Substitutions in a nanobody designed against arsenate reductase

Target, arsenate reductase: MLELYQHPTCSTCKAARKWLDEHEVEYHAINMIDAPPTKETLIHLIEQSKLPVIRFFNTSGNRYRELGLKTVVPNLDIEEAAALLATDGMLIKRPLLTDGKRTTLGFKEPDYEAAWGKETKN

Starting nanobody (VHH): EVQLVESGGGLVQPGRSLTLSCAASGFTISNNLMGWYRQAPGKQRELVAAIFEGVGFYADSVKGRFTISRDNAKNSIYLQMNSLRPEDTALYYCALYVPRSSSGLSEGYMYWGQGTQVTVSS

Predicted complex (target, then binder):
Amino acid sequence: MLELYQHPTCSTCKAARKWLDEHEVEYHAINMIDAPPTKETLIHLIEQSKLPVIRFFNTSGNRYRELGLKTVVPNLDIEEAAALLATDGMLIKRPLLTDGKRTTLGFKEPDYEAAWGKETKN
Amino acid sequence: EVQLVESGGGLVQPGRSLTLSCAASGFTISNNLMGWYRQAPGKQRELVAAIFEGVGFYADSVKGRFTISRDNAKNSIYLQMNSLRPEDTALYYCALYVPRSSSGLSEGYMYWGQGTQVTVSS
Repeated sequence: MLELYQHPTCSTCKAARKWLDEHEVEYHAINMIDAPPTKETLIHLIEQSKLPVIRFFNTSGNRYRELGLKTVVPNLDIEEAAALLATDGMLIKRPLLTDGKRTTLGFKEPDYEAAWGKETKN
Repeated sequence: EVQLVESGGGLVQPGRSLTLSCAASGFTISNNLMGWYRQAPGKQRELVAAIFEGVGFYADSVKGRFTISRDNAKNSIYLQMNSLRPEDTALYYCALYVPRSSSGLSEGYMYWGQGTQVTVSS
């Protein structure tokens, strides 16, 4: 089951939901402000993704800037990054789409085609 | 009323140590992101160290020299500053981040202390 961590009013999240709906991909939308992923879930997702931890941060976001995280985030290991991301869902790059084995961050149509397109099966 | 009171600043020679303290009142610290920020003359305020759930996060410039800690019984956080350098000279602020959320929206805000001056000079 695909879980989409997103915010209803986020334009990038709207684009992702539109793509999923048009391609008849089933998913469960989660408001990541009300129900953010746990630290333990984030550790698992970051490990599975093989991506640098910075990819999971909303570095263009106001919360990231307000907290001054630029000086800290490049130096974090996975557990540290997950702990920090769990403090506030606004810090997490959105949309985050996962089936527990594969995770995408943000929305770009080629990335969604490669990860969630019909060939890859949901 | 939430108040943060820093102490422990002073004038020290390079290579020496200082411990900064920040006592919180009007709010019981437990699961909140808290941190130490510093602002040198002519520079922007920057995050030096932060703590969440017993995990410390550090700016690259202080990693290995500074240690943040929390004592919940005293409702306080600390910054142990070892091997001080002239470039550590700054006004150091304690900060407390409190997420605010209703109806799926989140407007967090920062409480700031008045600051304690650290001057590292021969």

Numbering is sequential along each chain and follows no antibody scheme. All structures and outcomes here are predictions, with no affinity measurements behind them.

The site is a largely helical surface where target L67, A83, L84 and T87 are flanked by the charged R63, E80 and D88. Nanobody L33, Y37, Y97 and M110 gather around target L67. In CDR2, F52 lies against target A83 and T87, while F57 covers target L76, E80, A83 and L84. Each variant is compared with the parent sequence, meaning the best design up to that point.

Variant 1. F52Y in CDR2 gives a better predicted binder and is carried forward. The phenylalanine contacts target A83 and T87, whereas the tyrosine keeps only T87. Its hydroxyl makes no evident hydrogen bond, so the contacts do not explain the gain.

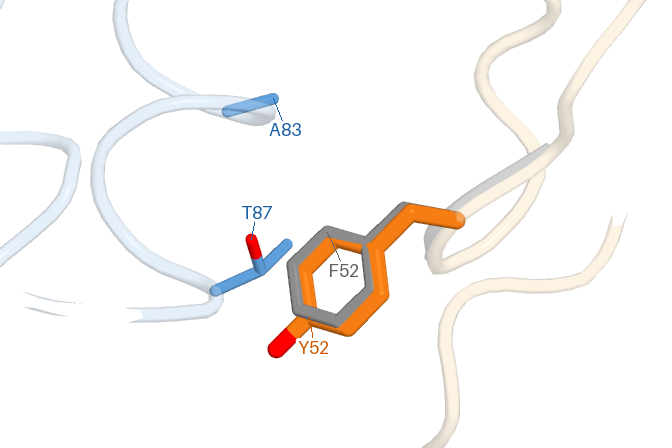
F52Y beside target A83 and T87, with the old side chain in gray, the new one in orange and target residues in blue. These views use one predicted model apiece and draw its polar contacts as dashes; some don't hold up in repeat predictions, and the text doesn't count them.

Variant 2. Y52F with G108D is inferior by the score. The phenylalanine regains target A83 but undoes the preceding substitution. In CDR3, G108 grazes target R63, and aspartate finds no stable partner despite its complementary charge. The reversion alone could account for the loss.

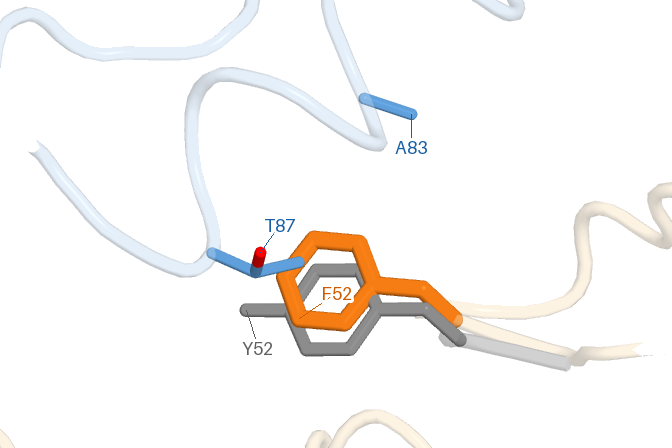
Y52F beside target A83 and T87.

Variant 3. F57I with G108S is predicted to stabilize the complex, and both enter the parent sequence. The smaller isoleucine keeps target L76, E80 and L84 but releases V72, while the serine hydrogen-bonds to target R63. Nanobody L33 gains target T87 and nanobody Y52 gains target A83 and A86, as framework contacts with target G68 and T71 disappear. Either the new bond or the shifted packing could be responsible.

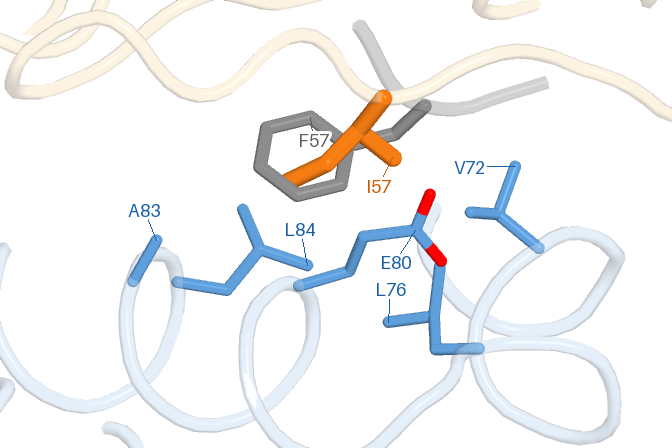
F57I among target V72, L76, E80, A83 and L84.

Variant 4. Y52F, now alone, is predicted to be harmless, and the parent sequence keeps tyrosine. Both rings rest on target A83, A86 and T87, suggesting that the hydroxyl is dispensable in this background.

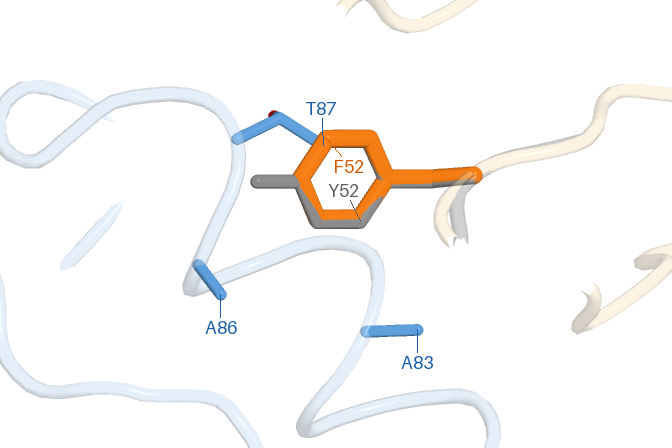
Y52F beside target A83, A86 and T87.

Variant 5. Y52V is about level with the parent sequence by the score and is not retained. Valine holds target A83 and T87 but not A86. Nanobody L33 and V55 lose some packing while L47 and I57 gain some, a trade that may explain why the ring can be spared.

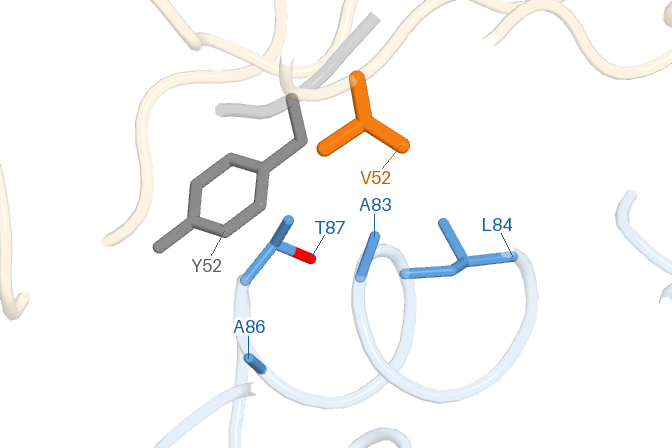
Y52V with target A83, L84, A86 and T87.

Variant 6. S101I and S108G, both in CDR3, are predicted to be tolerated together, leaving the parent sequence unchanged. Position 101 loses its contact with target I33, and position 108 its hydrogen bond to target R63. That bond therefore seems inessential, which points tentatively to I57 as the source of the gain in variant 3.

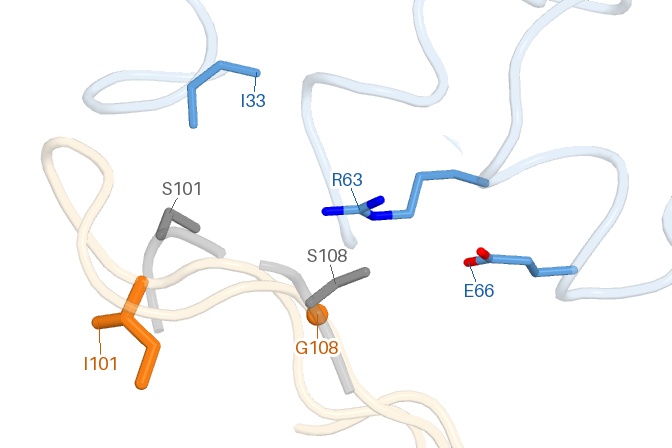
S108G and S101I with target I33, R63 and E66.

Variant 7. I57F with S101T yields a poorer predicted binder. Phenylalanine meets target L76, E80 and L84 just as isoleucine does, but the packing that nanobody L33 and Y52 gained in variant 3 is lost. Threonine only skims target I33 and D34, where serine sat against I33. The bulkier ring may hold its neighbors off the helix, although neither substitution is isolated.

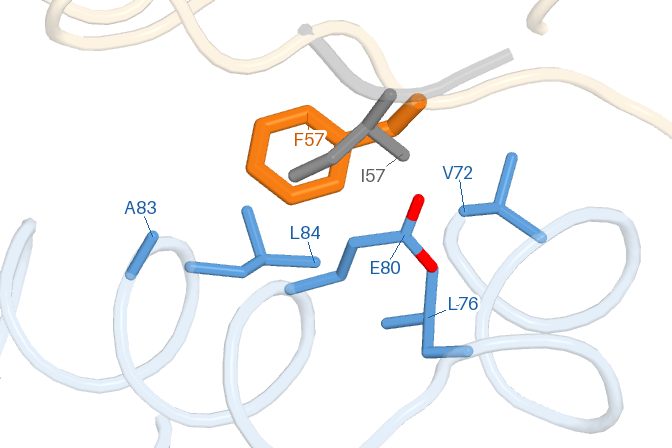
I57F among target V72, L76, E80, A83 and L84.

Variant 8. Y58R with S108T is predicted to destabilize the complex. In CDR2, a tyrosine that scarcely reaches target V72 becomes an arginine with a salt bridge and a backbone hydrogen bond to target E80. Position 108 leaves target R63 to bond with the backbone of target R65 and E66 and lie against G68. These contacts belong to a different binding orientation, so they do not simply add to the existing interface.

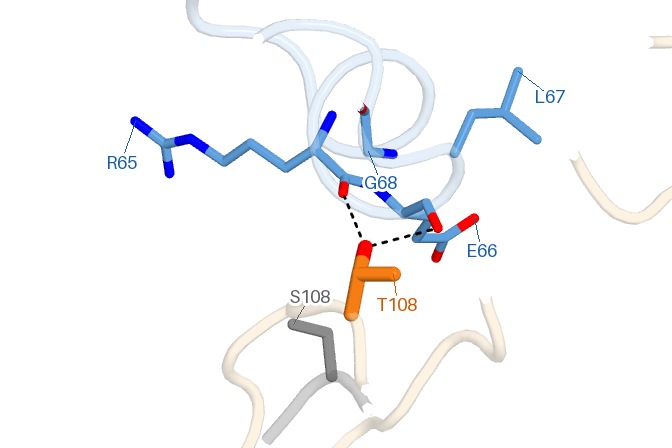
S108T with target R65, E66, L67 and G68, the old nanobody overlaid on the new pose.

Variant 9. The CDR3 pair R100V and M110N is predicted to be harmful. Position 100 stays at the fringe of target I33, although neighboring nanobody S101 loses its packing there. Methionine lies against target L67, whereas the shorter, polar asparagine has no lasting contact. Reduced nonpolar cover on that leucine is a plausible cause.

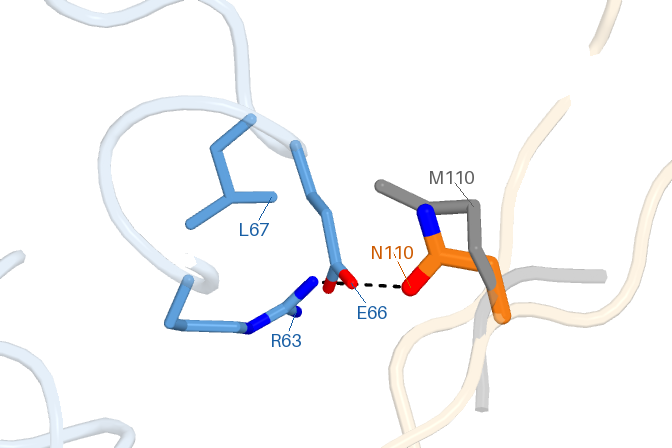
M110N near target R63, E66 and L67.

Variant 10. G56L with Y97D gives a far poorer predicted binder, which cannot be placed reliably on the target. In the parent sequence, Y97 of CDR3 contacts target L67 and hydrogen-bonds to target D88, while G56 of CDR2 brushes target E80. Aspartate would remove the ring and set a negative charge beside D88, and leucine might strain the CDR2 turn. Either could disrupt the interface.

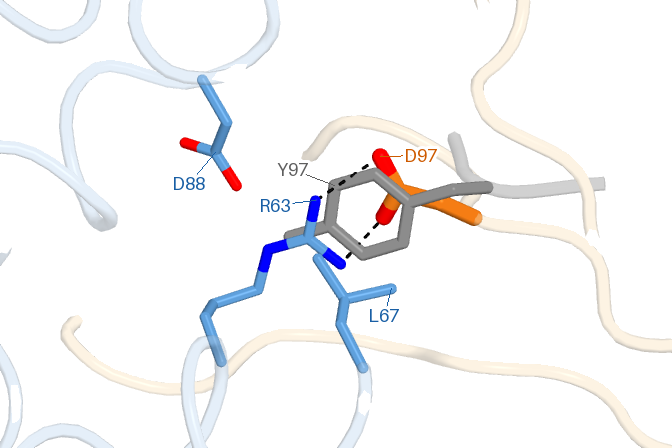
Y97D with target R63, L67 and D88.

Variant 11. Y52R with P99V is predicted to be advantageous, and both are carried forward. Arginine preserves the packing against target A86 and T87 and now hydrogen-bonds to the backbone of target A83, as suits a long side chain with a polar tip. Valine, like proline, contacts target D88. Elsewhere in CDR3, Y97 reaches target T87, S101 bonds to the backbone of target I33, and the G104 backbone bonds to target D34. Removing proline may let the loop settle, but the credit cannot be divided.

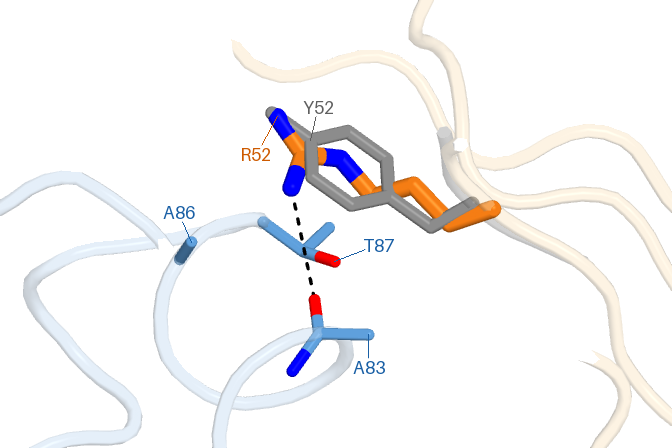
Y52R beside target A83, A86 and T87.

Variant 12. E107Q in CDR3 is predicted to be neutral and is not adopted. Both side chains have only marginal contact with target R63, so removing the charge breaks no salt bridge to the target.

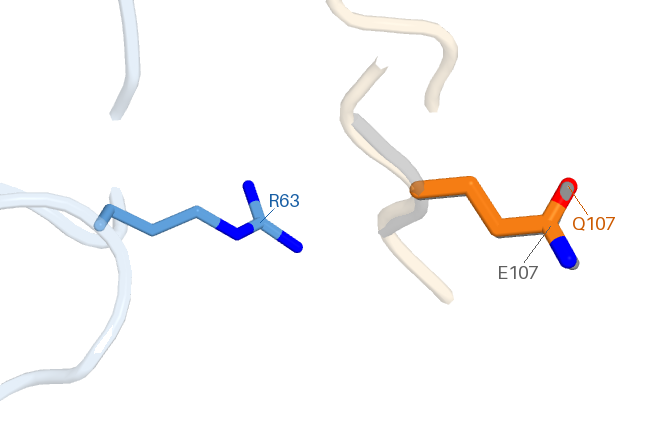
E107Q near target R63.

Variant 13. L33D with V55E is predicted to be severely damaging, and no dependable model of the complex emerges. In the parent sequence, L33 of CDR1 sits on target L67, L84 and T87, and V55 of CDR2 on target E79, E80 and A83. Aspartate would bury a charge among leucines, and glutamate would face an acidic patch. Both are plausible causes.

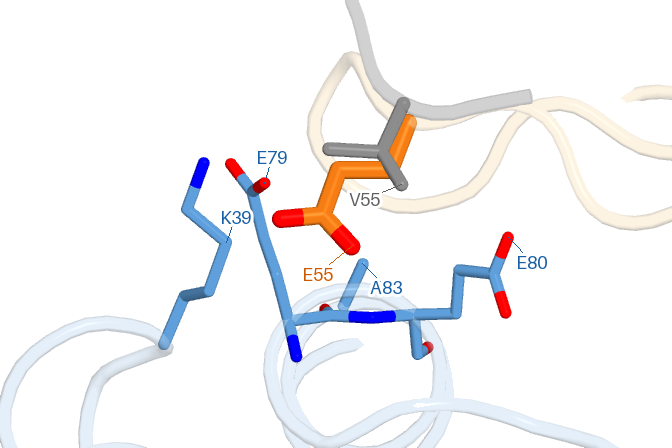
V55E with target K39, E79, E80 and A83, the variant overlaid on the earlier design's pose.

Variant 14. S103H in CDR3 is neither superior nor inferior by the score, so serine stays. Either residue merely brushes target D34, consistent with a peripheral position.

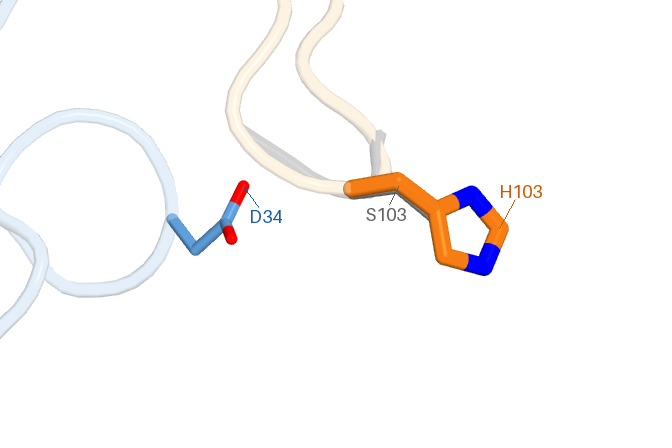
S103H near target D34.

Variant 15. L33F with G104Q is predicted to be tolerated but is not kept. Phenylalanine covers target L67, L84 and T87 as leucine does, suggesting room for a larger nonpolar group. Glutamine gives up the glycine's backbone hydrogen bonds to target H7 and D34, and nanobody R52 trades its bond to target A83 for packing. New contacts from nanobody L47 to target G68 and T71 may compensate.

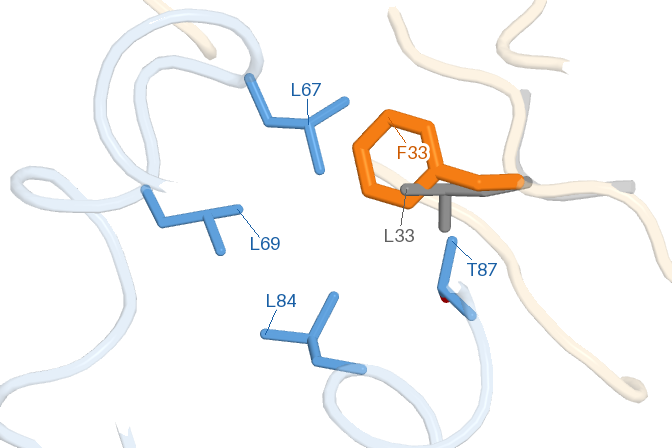
L33F among target L67, L69, L84 and T87.

Variant 16. V55I with S103G gives a comparable predicted binder, and the parent sequence stands. Isoleucine keeps target E79, E80 and A83 and adds K39, while position 103 remains at the edge of target D34. Nanobody E53 also no longer lies close to the like-charged target E40, yet these changes bring no clear benefit.

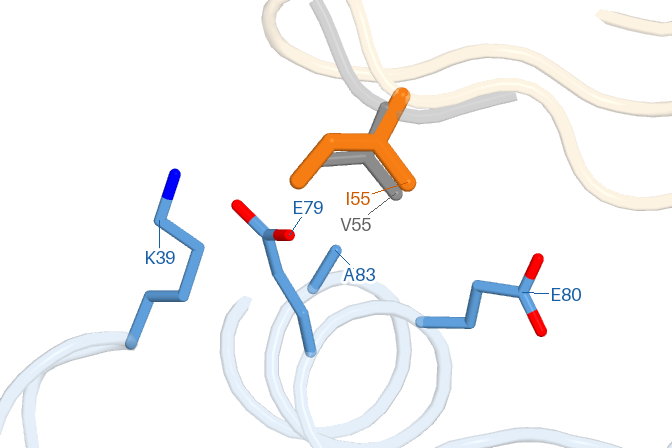
V55I with target K39, E79, E80 and A83.

The best design overall is variant 11, a far better predicted binder than the start, with a confidently modelled interface. It differs from the start by F52R, F57I, P99V and G108S.

Final nanobody: EVQLVESGGGLVQPGRSLTLSCAASGFTISNNLMGWYRQAPGKQRELVAAIREGVGIYADSVKGRFTISRDNAKNSIYLQMNSLRPEDTALYYCALYVVRSSSGLSESYMYWGQGTQVTVSS

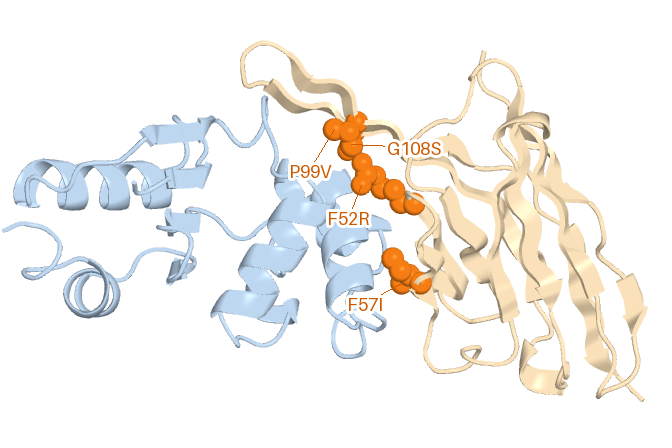
The final complex, with the target in pale blue, the nanobody in pale orange and side chains that differ from the start as orange spheres.

Against this target, the predictions favor nonpolar cover over target L67 and L84: leucine or phenylalanine at nanobody position 33, methionine at 110, and tyrosine at 97, which also hydrogen-bonds to target D88. Framework Y37 joins this cluster but is never varied. In CDR2, the favored designs have isoleucine rather than phenylalanine at 57, and valine or isoleucine at 55. Position 52 accepts several side chains that reach target T87, and does best as arginine paired with V99. Nanobody positions 103, 104 and 107 appear permissive, and the hydrogen bond from S108 seems optional.

The predictions most strongly disfavor variants that bring acidic side chains to the target's leucine patch or beside its E79, E80 and D88, although each such case involves paired substitutions. They also weigh against giving up packing on target L67, or gaining a salt bridge at the cost of the binding orientation.